User: The target is a DUF3016 domain-containing protein from Noviherbaspirillum: MRYPFIRQFLHSAICGAMLLSSPILFAGETKVSFMEPENFTDARLNRPSGGADRLVLSTMQRHLQQLGERCLPAGETLAIRILDIDLAGQVEWWRGPSGQTRVMREVTWPRIKLSYALQDGTQSGKETQQEISDINYLQESPYVRAESTPLPYERAMLTRWFKQKFCRK
The starting design is a 66-residue minibinder: MEIIKRRTRDGITFSLYDGDGAVDVFSPGSASLPPSSRPNARIIIVDDPSLTPDEVIDVAIDAYER

Modelled complex:
Amino acid sequence: MRYPFIRQFLHSAICGAMLLSSPILFAGETKVSFMEPENFTDARLNRPSGGADRLVLSTMQRHLQQLGERCLPAGETLAIRILDIDLAGQVEWWRGPSGQTRVMREVTWPRIKLSYALQDGTQSGKETQQEISDINYLQESPYVRAESTPLPYERAMLTRWFKQKFCRK
Amino acid sequence: MEIIKRRTRDGITFSLYDGDGAVDVFSPGSASLPPSSRPNARIIIVDDPSLTPDEVIDVAIDAYER
Repeated sequence: MRYPFIRQFLHSAICGAMLLSSPILFAGETKVSFMEPENFTDARLNRPSGGADRLVLSTMQRHLQQLGERCLPAGETLAIRILDIDLAGQVEWWRGPSGQTRVMREVTWPRIKLSYALQDGTQSGKETQQEISDINYLQESPYVRAESTPLPYERAMLTRWFKQKFCRK
Repeated sequence: MEIIKRRTRDGITFSLYDGDGAVDVFSPGSASLPPSSRPNARIIIVDDPSLTPDEVIDVAIDAYER
């Protein structure tokens, strides 16, 4: 009288195969974290500085993750720590009727301070700190500026930096 | 991208483009040059969709002068 409880156990063991992690192994991964975002210089689109908008942080994180998927070989993980965000332009509440107008000028170029470390296999690389800026950000094409995705200047700046650093020829 | 409003103050031309709040600022005489030969075009971007075109240009003029 050996009834089929052993068969049910074997089927349950097959369910534990965890196939969900297999797709991640085909492209490199970028992990982004934000260090004390309440202290960021200017990370709020429509308010004076003092914290960070969730949309700003999520847009930047998603953009860097997508760059990693395109540029990093499988098995490589890039860890990025965002240390400061100073968005293009500045909220100039005194200029318009709304009090929420962001004005982009030549002297308000975007700056991002970050640190990164590239892990290749089981070995962690050295952590490097860098400030990224684009003093010529107002020369972006009108089509880039008109994109519906937020942060067109910061995304373009980060794309150029990421490609120069991590995208092999 | 099209210019939807233009204003001249003291020989300085402010041209607002459709869609992104971009205001091109042309020094006296430079607005009549072809775009490819205009040196030192300045841009002020007024990012506020609640503003009318006239209000956008008002903000750009104020930001340029101050």
How does it sit?

Advisor: Every structure and binding effect here is computed, not measured. The binder's fourth strand pairs with a target strand, Ile45 with Met104 and Asp47 with Arg102. Binder Asp48 and Leu51 meet the target's Pro97 to Thr101 loop, while the binder's helix lies against target Arg95. Each variant carries mutations in the current lead, initially this design.

User: Might arginine 42 to glutamine, serine 50 to glutamate and glutamate 55 to leucine weaken binding?

Advisor: Yes, poorer binding is expected. Neutral Gln42 loses the salt bridge to target Glu106, and the other two lose faint loop contacts. No single cause is isolated.

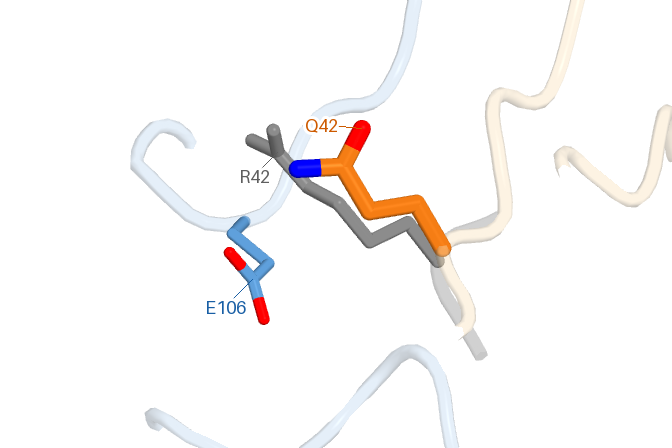
Arginine 42 to glutamine near target Glu106, with the old side chain gray, the new orange and the target blue. These views use one predicted model apiece and draw its polar contacts as dashes; the text counts only contacts that most of the models share.

User: Are leucine 51 to isoleucine, valine 59 to isoleucine and arginine 66 to glutamine an upgrade?

Advisor: No, a predicted downgrade. Ile51 and Ile59 still rest on target Pro97 and Arg95, and Gln66 loses only a glancing contact with target Arg105. The contacts leave the drop unexplained.

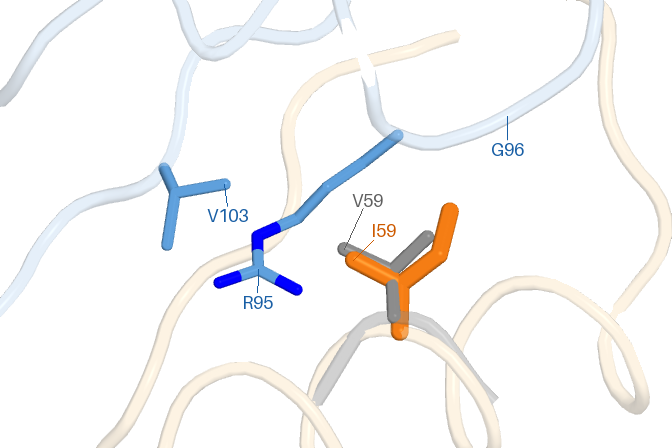
Valine 59 to isoleucine near target Arg95, Gly96 and Val103.

User: Will aspartate 20 to threonine and alanine 63 to glycine strengthen engagement?

Advisor: No, it should be far weaker, with no reliable placement. Asp20 pairs with target Arg145, while Ala63 meets target Arg95 and Arg105. Threonine removes the charge, and glycine may loosen the helix.

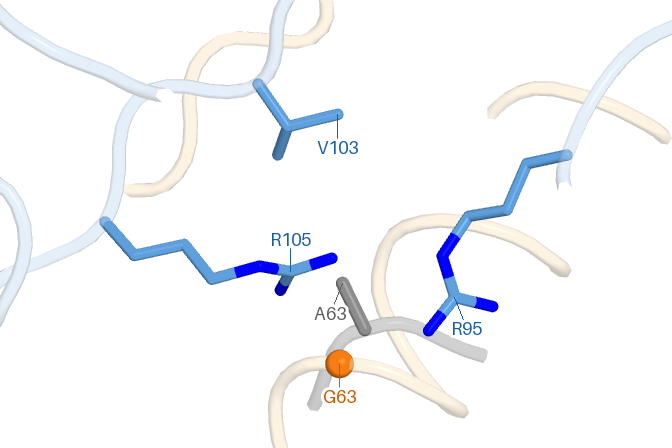
Alanine 63 to glycine near target Arg95, Val103 and Arg105.

User: Do alanine 22 to glutamine, isoleucine 45 to glutamate and valine 59 to tryptophan gain affinity?

Advisor: No, predicted affinity falls sharply, and the arrangement becomes uncertain. Glutamate probably suits the greasy patch of target Met104, Leu138 and Tyr153 poorly, and tryptophan may crowd target Arg95.

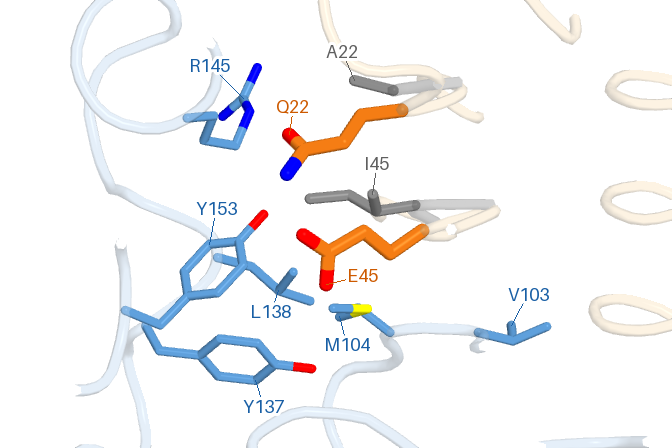
Isoleucine 45 to glutamate and alanine 22 to glutamine, overlaid on the earlier pose near target Met104, Leu138 and Arg145.

User: Might isoleucine 45 to valine and aspartate 62 to asparagine bind more poorly?

Advisor: Yes, that is the prediction. Shorter Val45 keeps target Met104 but misses Leu138 and Tyr153. Asn62 gives up a salt bridge and hydrogen bond to target Arg95, and binder Arg42 loses its bridge too.

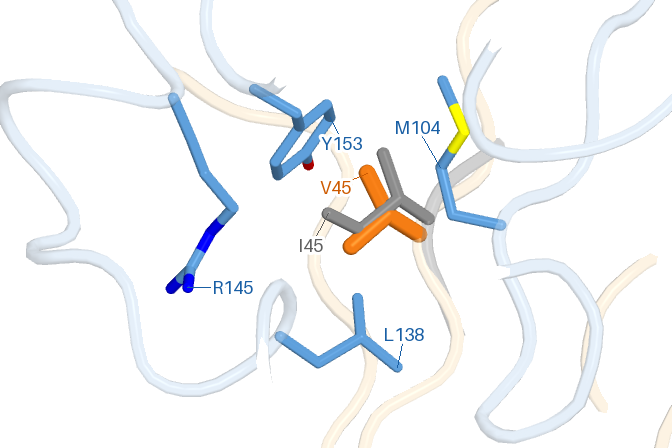
Isoleucine 45 to valine near target Met104, Leu138 and Tyr153.

User: Is arginine 42 to proline with isoleucine 45 to valine an upgrade?

Advisor: No, a predicted sideways move. Val45 again reaches only target Met104, and Pro42 cannot bridge to target Glu106. Both losses seem tolerable, which points to Asn62 as the previous variant's main problem.

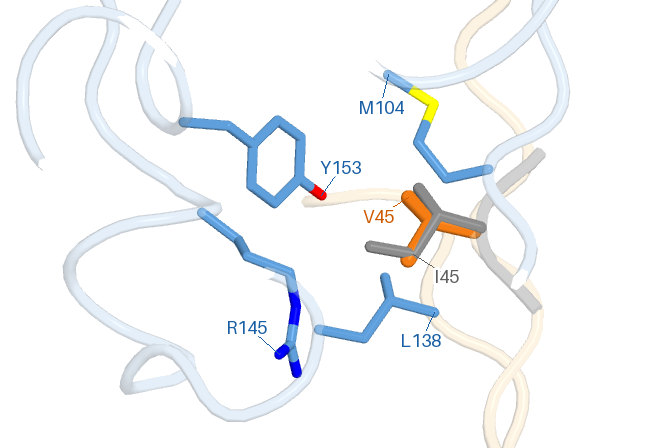
Isoleucine 45 to valine beside target Met104 and Leu138.

User: Will aspartate 20 to glutamate and aspartate 48 to tyrosine tighten the hold?

Advisor: No, the modelled hold is much weaker, with no dependable pose. Glu20 keeps its charge but adds length, while bulky tyrosine may disrupt Asp48's hydrogen bonds to target Ser98 and Thr101.

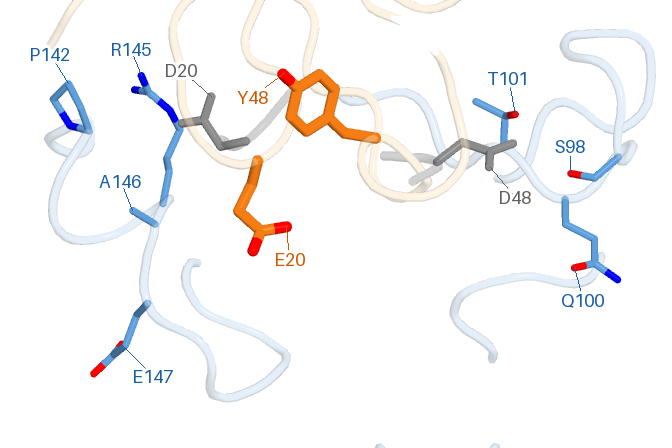
Aspartate 48 to tyrosine and aspartate 20 to glutamate near target Ser98, Thr101 and Arg145.

User: Do isoleucine 45 to leucine, aspartate 47 to tyrosine and glutamate 55 to aspartate raise affinity?

Advisor: No, computed affinity drops steeply. Leu45 still touches target Met104, and Tyr47 moves onto target Asn46, but both lose their backbone hydrogen bonds. Broken strand pairing is the likely cause.

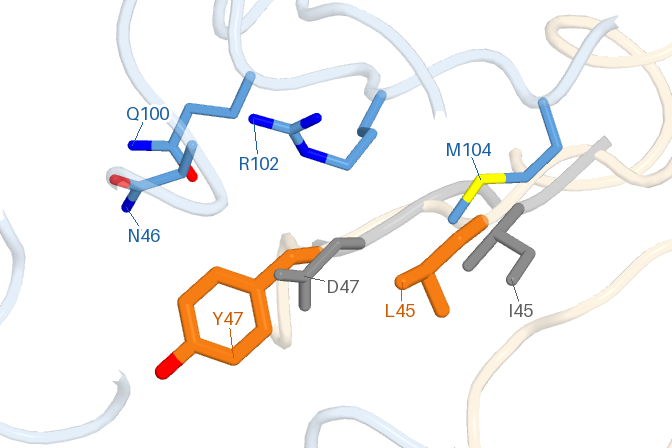
Isoleucine 45 to leucine and aspartate 47 to tyrosine near target Asn46, Arg102 and Met104, with the old binder overlaid on the new pose.

User: Might alanine 22 to lysine, aspartate 48 to asparagine and aspartate 62 to tyrosine weaken binding?

Advisor: Yes, it should weaken. Asn48 bonds to target Thr101 but no longer Ser98, and Tyr62 leaves target Arg95 for Glu92 and Trp93. The binder shifts, separating its Asp20 from target Arg145.

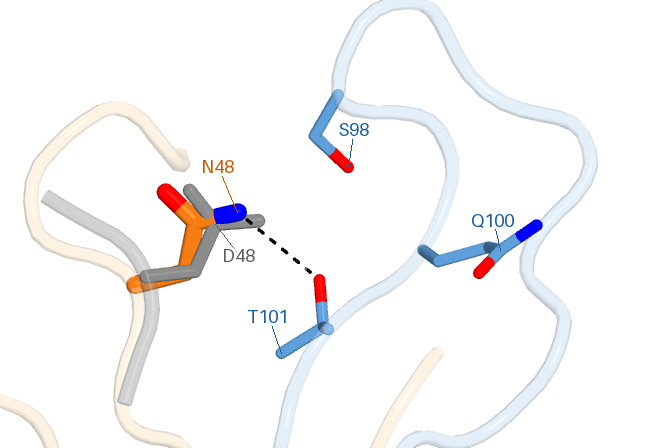
Aspartate 48 to asparagine near target Ser98 and Thr101.

User: Are alanine 22 to arginine, proline 28 to glutamate and arginine 42 to tyrosine an upgrade?

Advisor: Yes, a predicted upgrade, and this becomes the current lead. Tyr42 lies against target Glu106 in place of the salt bridge. Glu28 makes no lasting contact, and Arg22 approaches the like-charged target Arg145, so the contacts hardly explain the gain.

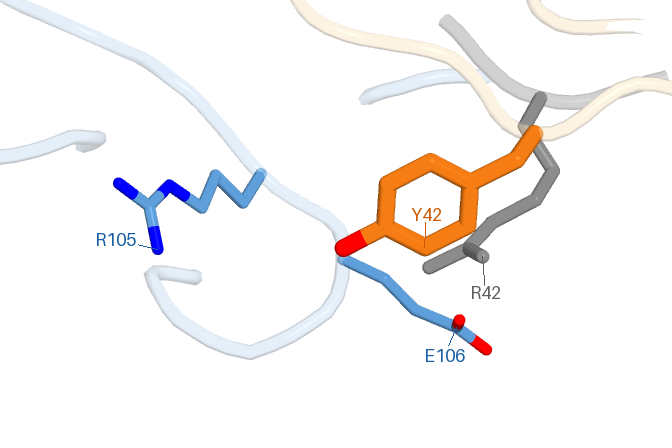
Arginine 42 to tyrosine near target Arg105 and Glu106.

User: Will tyrosine 42 to arginine and arginine 66 to glutamate strengthen engagement?

Advisor: Yes, it should be stronger, making this the current lead, with Arg22 and Glu28 retained. Glu66 replaces a like charge near target Arg95 with a salt bridge, while restored Arg42 only grazes target Glu106. The charge reversal plausibly helps, though it is not tested alone.

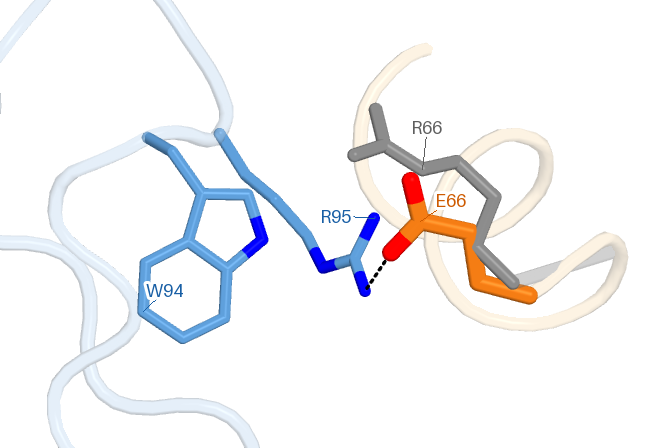
Arginine 66 to glutamate near target Trp94 and Arg95.

User: Do isoleucine 43 to proline and aspartate 62 to asparagine gain affinity?

Advisor: No, predicted affinity falls a long way. Pro43 keeps the contact with target Leu138 but may distort the binder's strand, and Asn62 again loses its bonds to target Arg95.

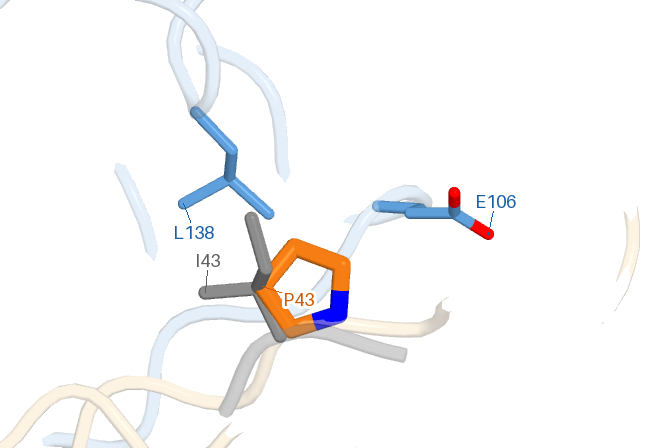
Isoleucine 43 to proline near target Glu106 and Leu138.

User: Might aspartate 20 to asparagine, isoleucine 43 to leucine and isoleucine 45 to valine bind more poorly?

Advisor: Yes, poorer binding is expected. Position 20 stays peripheral and Leu43 keeps target Leu138, but Val45 loses Leu138 and Tyr153. Valine is tolerated in an earlier variant, so the combination may matter.

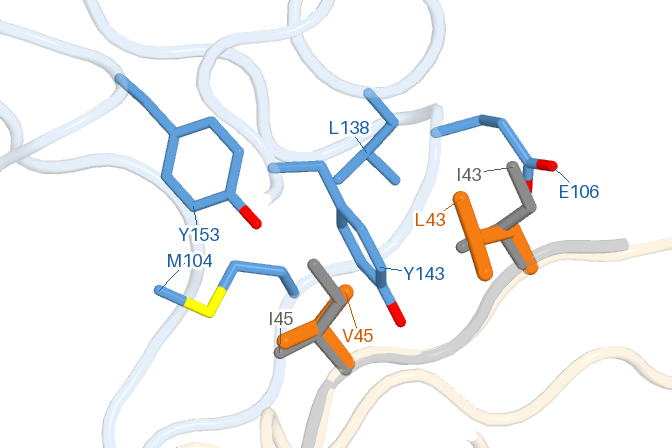
Isoleucine 45 to valine and isoleucine 43 to leucine near target Met104, Leu138 and Tyr153.

User: Are threonine 13 to valine, aspartate 20 to asparagine and valine 46 to proline an upgrade?

Advisor: No, a large predicted downgrade, with no trustworthy pose. None of the original residues makes firm target contact, but proline, lacking a backbone NH, could disrupt the binder's pairing strand.

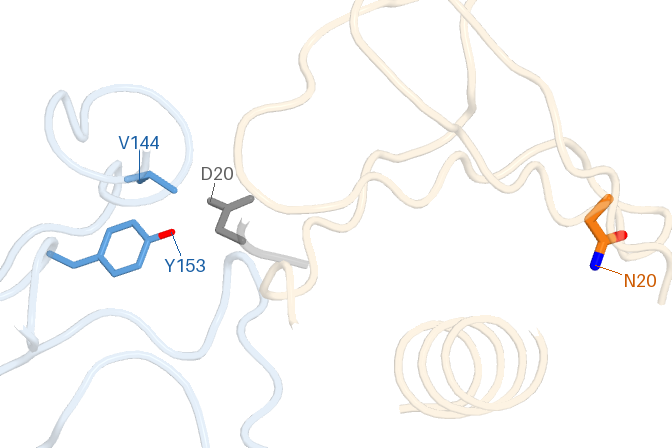
Aspartate 20 to asparagine, overlaid on the earlier pose near target Val144 and Tyr153.

User: Will arginine 42 to isoleucine, valine 59 to aspartate and alanine 63 to valine tighten the hold?

Advisor: No, it should be far weaker. Asp59 leaves target Arg95, while Val63 adds target Val103 and Ile42 meets target Arg105. The binder shifts and its Ile45 unpairs from target Met104, which probably outweighs those additions.

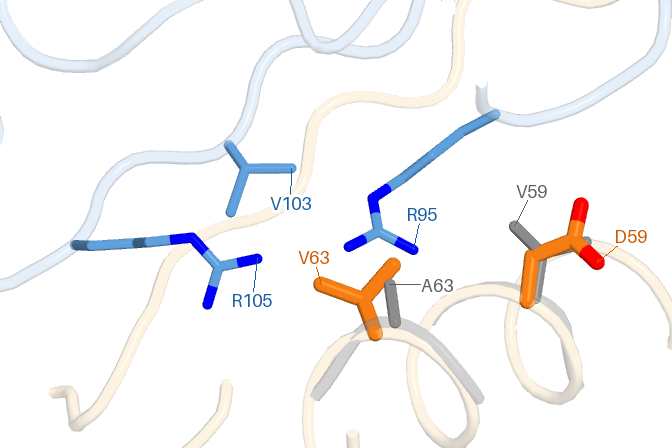
Alanine 63 to valine and valine 59 to aspartate near target Arg95 and Val103, with the old binder overlaid on the new pose.

User: Do isoleucine 45 to leucine, alanine 63 to threonine and glutamate 66 to arginine raise affinity?

Advisor: No, computed affinity plunges, and no convincing complex emerges. Arg66 would restore a like charge near target Arg95, and the other two reshape side chains that rest on target Met104 and Arg95.

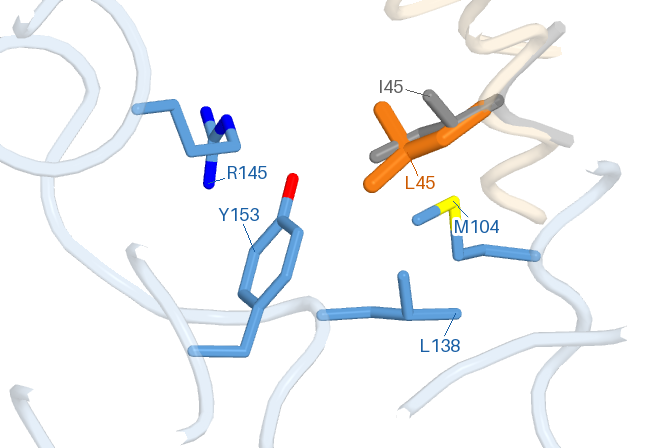
Isoleucine 45 to leucine near target Met104, Leu138 and Tyr153.

User: Might aspartate 47 to tyrosine and valine 59 to tyrosine weaken binding?

Advisor: Yes, much poorer binding is expected. Tyr47 keeps its backbone bond to target Arg102 but turns toward target Asn46, and Tyr59 spreads across target Arg95 to Pro97. The binder shifts, perhaps to fit the rings, losing its Asp62 salt bridge and Leu51 contact.

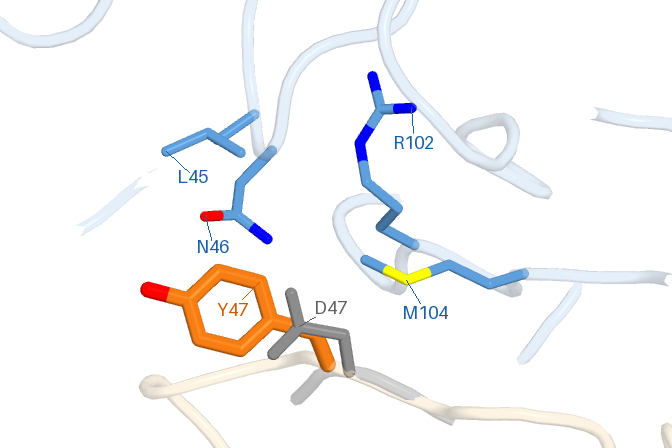
Aspartate 47 to tyrosine near target Asn46, Arg102 and Met104.

User: Are isoleucine 45 to valine, valine 59 to leucine and alanine 63 to glutamate an upgrade?

Advisor: No, a steep predicted downgrade. Glu63 bridges to target Arg95 and Arg105 but nears target Glu92, and Leu59 adds target Thr101. Meanwhile binder Asp62 loses Arg95 and Val45 covers less surface, so the new bridges apparently fail to compensate.

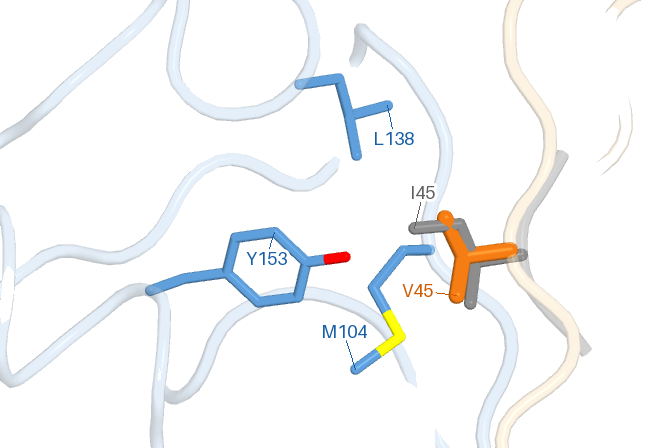
Isoleucine 45 to valine next to target Met104, Leu138 and Tyr153.

User: Will arginine 42 to asparagine and valine 46 to glutamine strengthen engagement?

Advisor: No, it should be far weaker. Asn42 meets target Leu138 as the strand slips by one residue: binder Ile44 and Gln46 now pair with target Met104 and Arg102. Displacing binder Ile45 from its hydrophobic patch is probably costly.

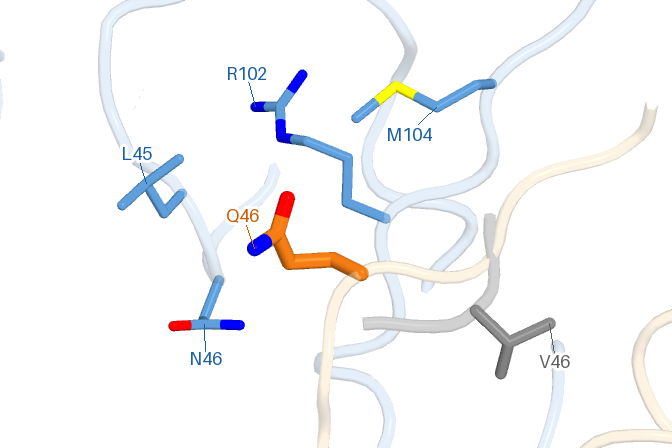
Valine 46 to glutamine near target Arg102 and Met104, with the old binder overlaid on the new pose.

User: Which design comes out best?

Advisor: The current lead, carrying alanine 22 to arginine, proline 28 to glutamate and arginine 66 to glutamate. It is predicted to bind far better than the start, with a confidently modelled interface.
Its sequence is: MEIIKRRTRDGITFSLYDGDGRVDVFSEGSASLPPSSRPNARIIIVDDPSLTPDEVIDVAIDAYEE

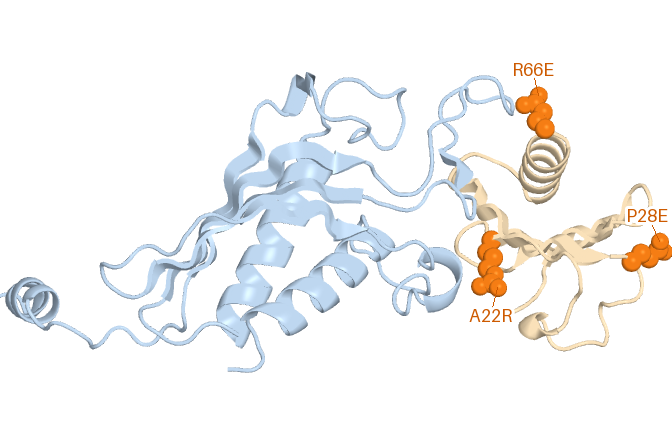
The final complex, with the target pale blue, the binder pale orange and side chains differing from the start as orange spheres.

User: What does this target want from a binder?

Advisor: The predictions favor a strand held in register, with hydrophobic Ile43 and Ile45 on the target's Met104, Leu138 and Tyr153 patch and Asp47 paired with target Arg102. They favor compact, hydrogen-bonding Asp48 at target Ser98 and Thr101, and Leu51 on target Pro97. Target Arg95 appears best served by acidic Asp62 and Glu66 alongside small, nonpolar Val59 and Ala63. Binder position 42 is more permissive.

Although the mutations come in groups, the predictions argue against charge at binder position 45, proline at 43 or 46, aromatic bulk at 47, 48 or 59, and losing the acid at 62.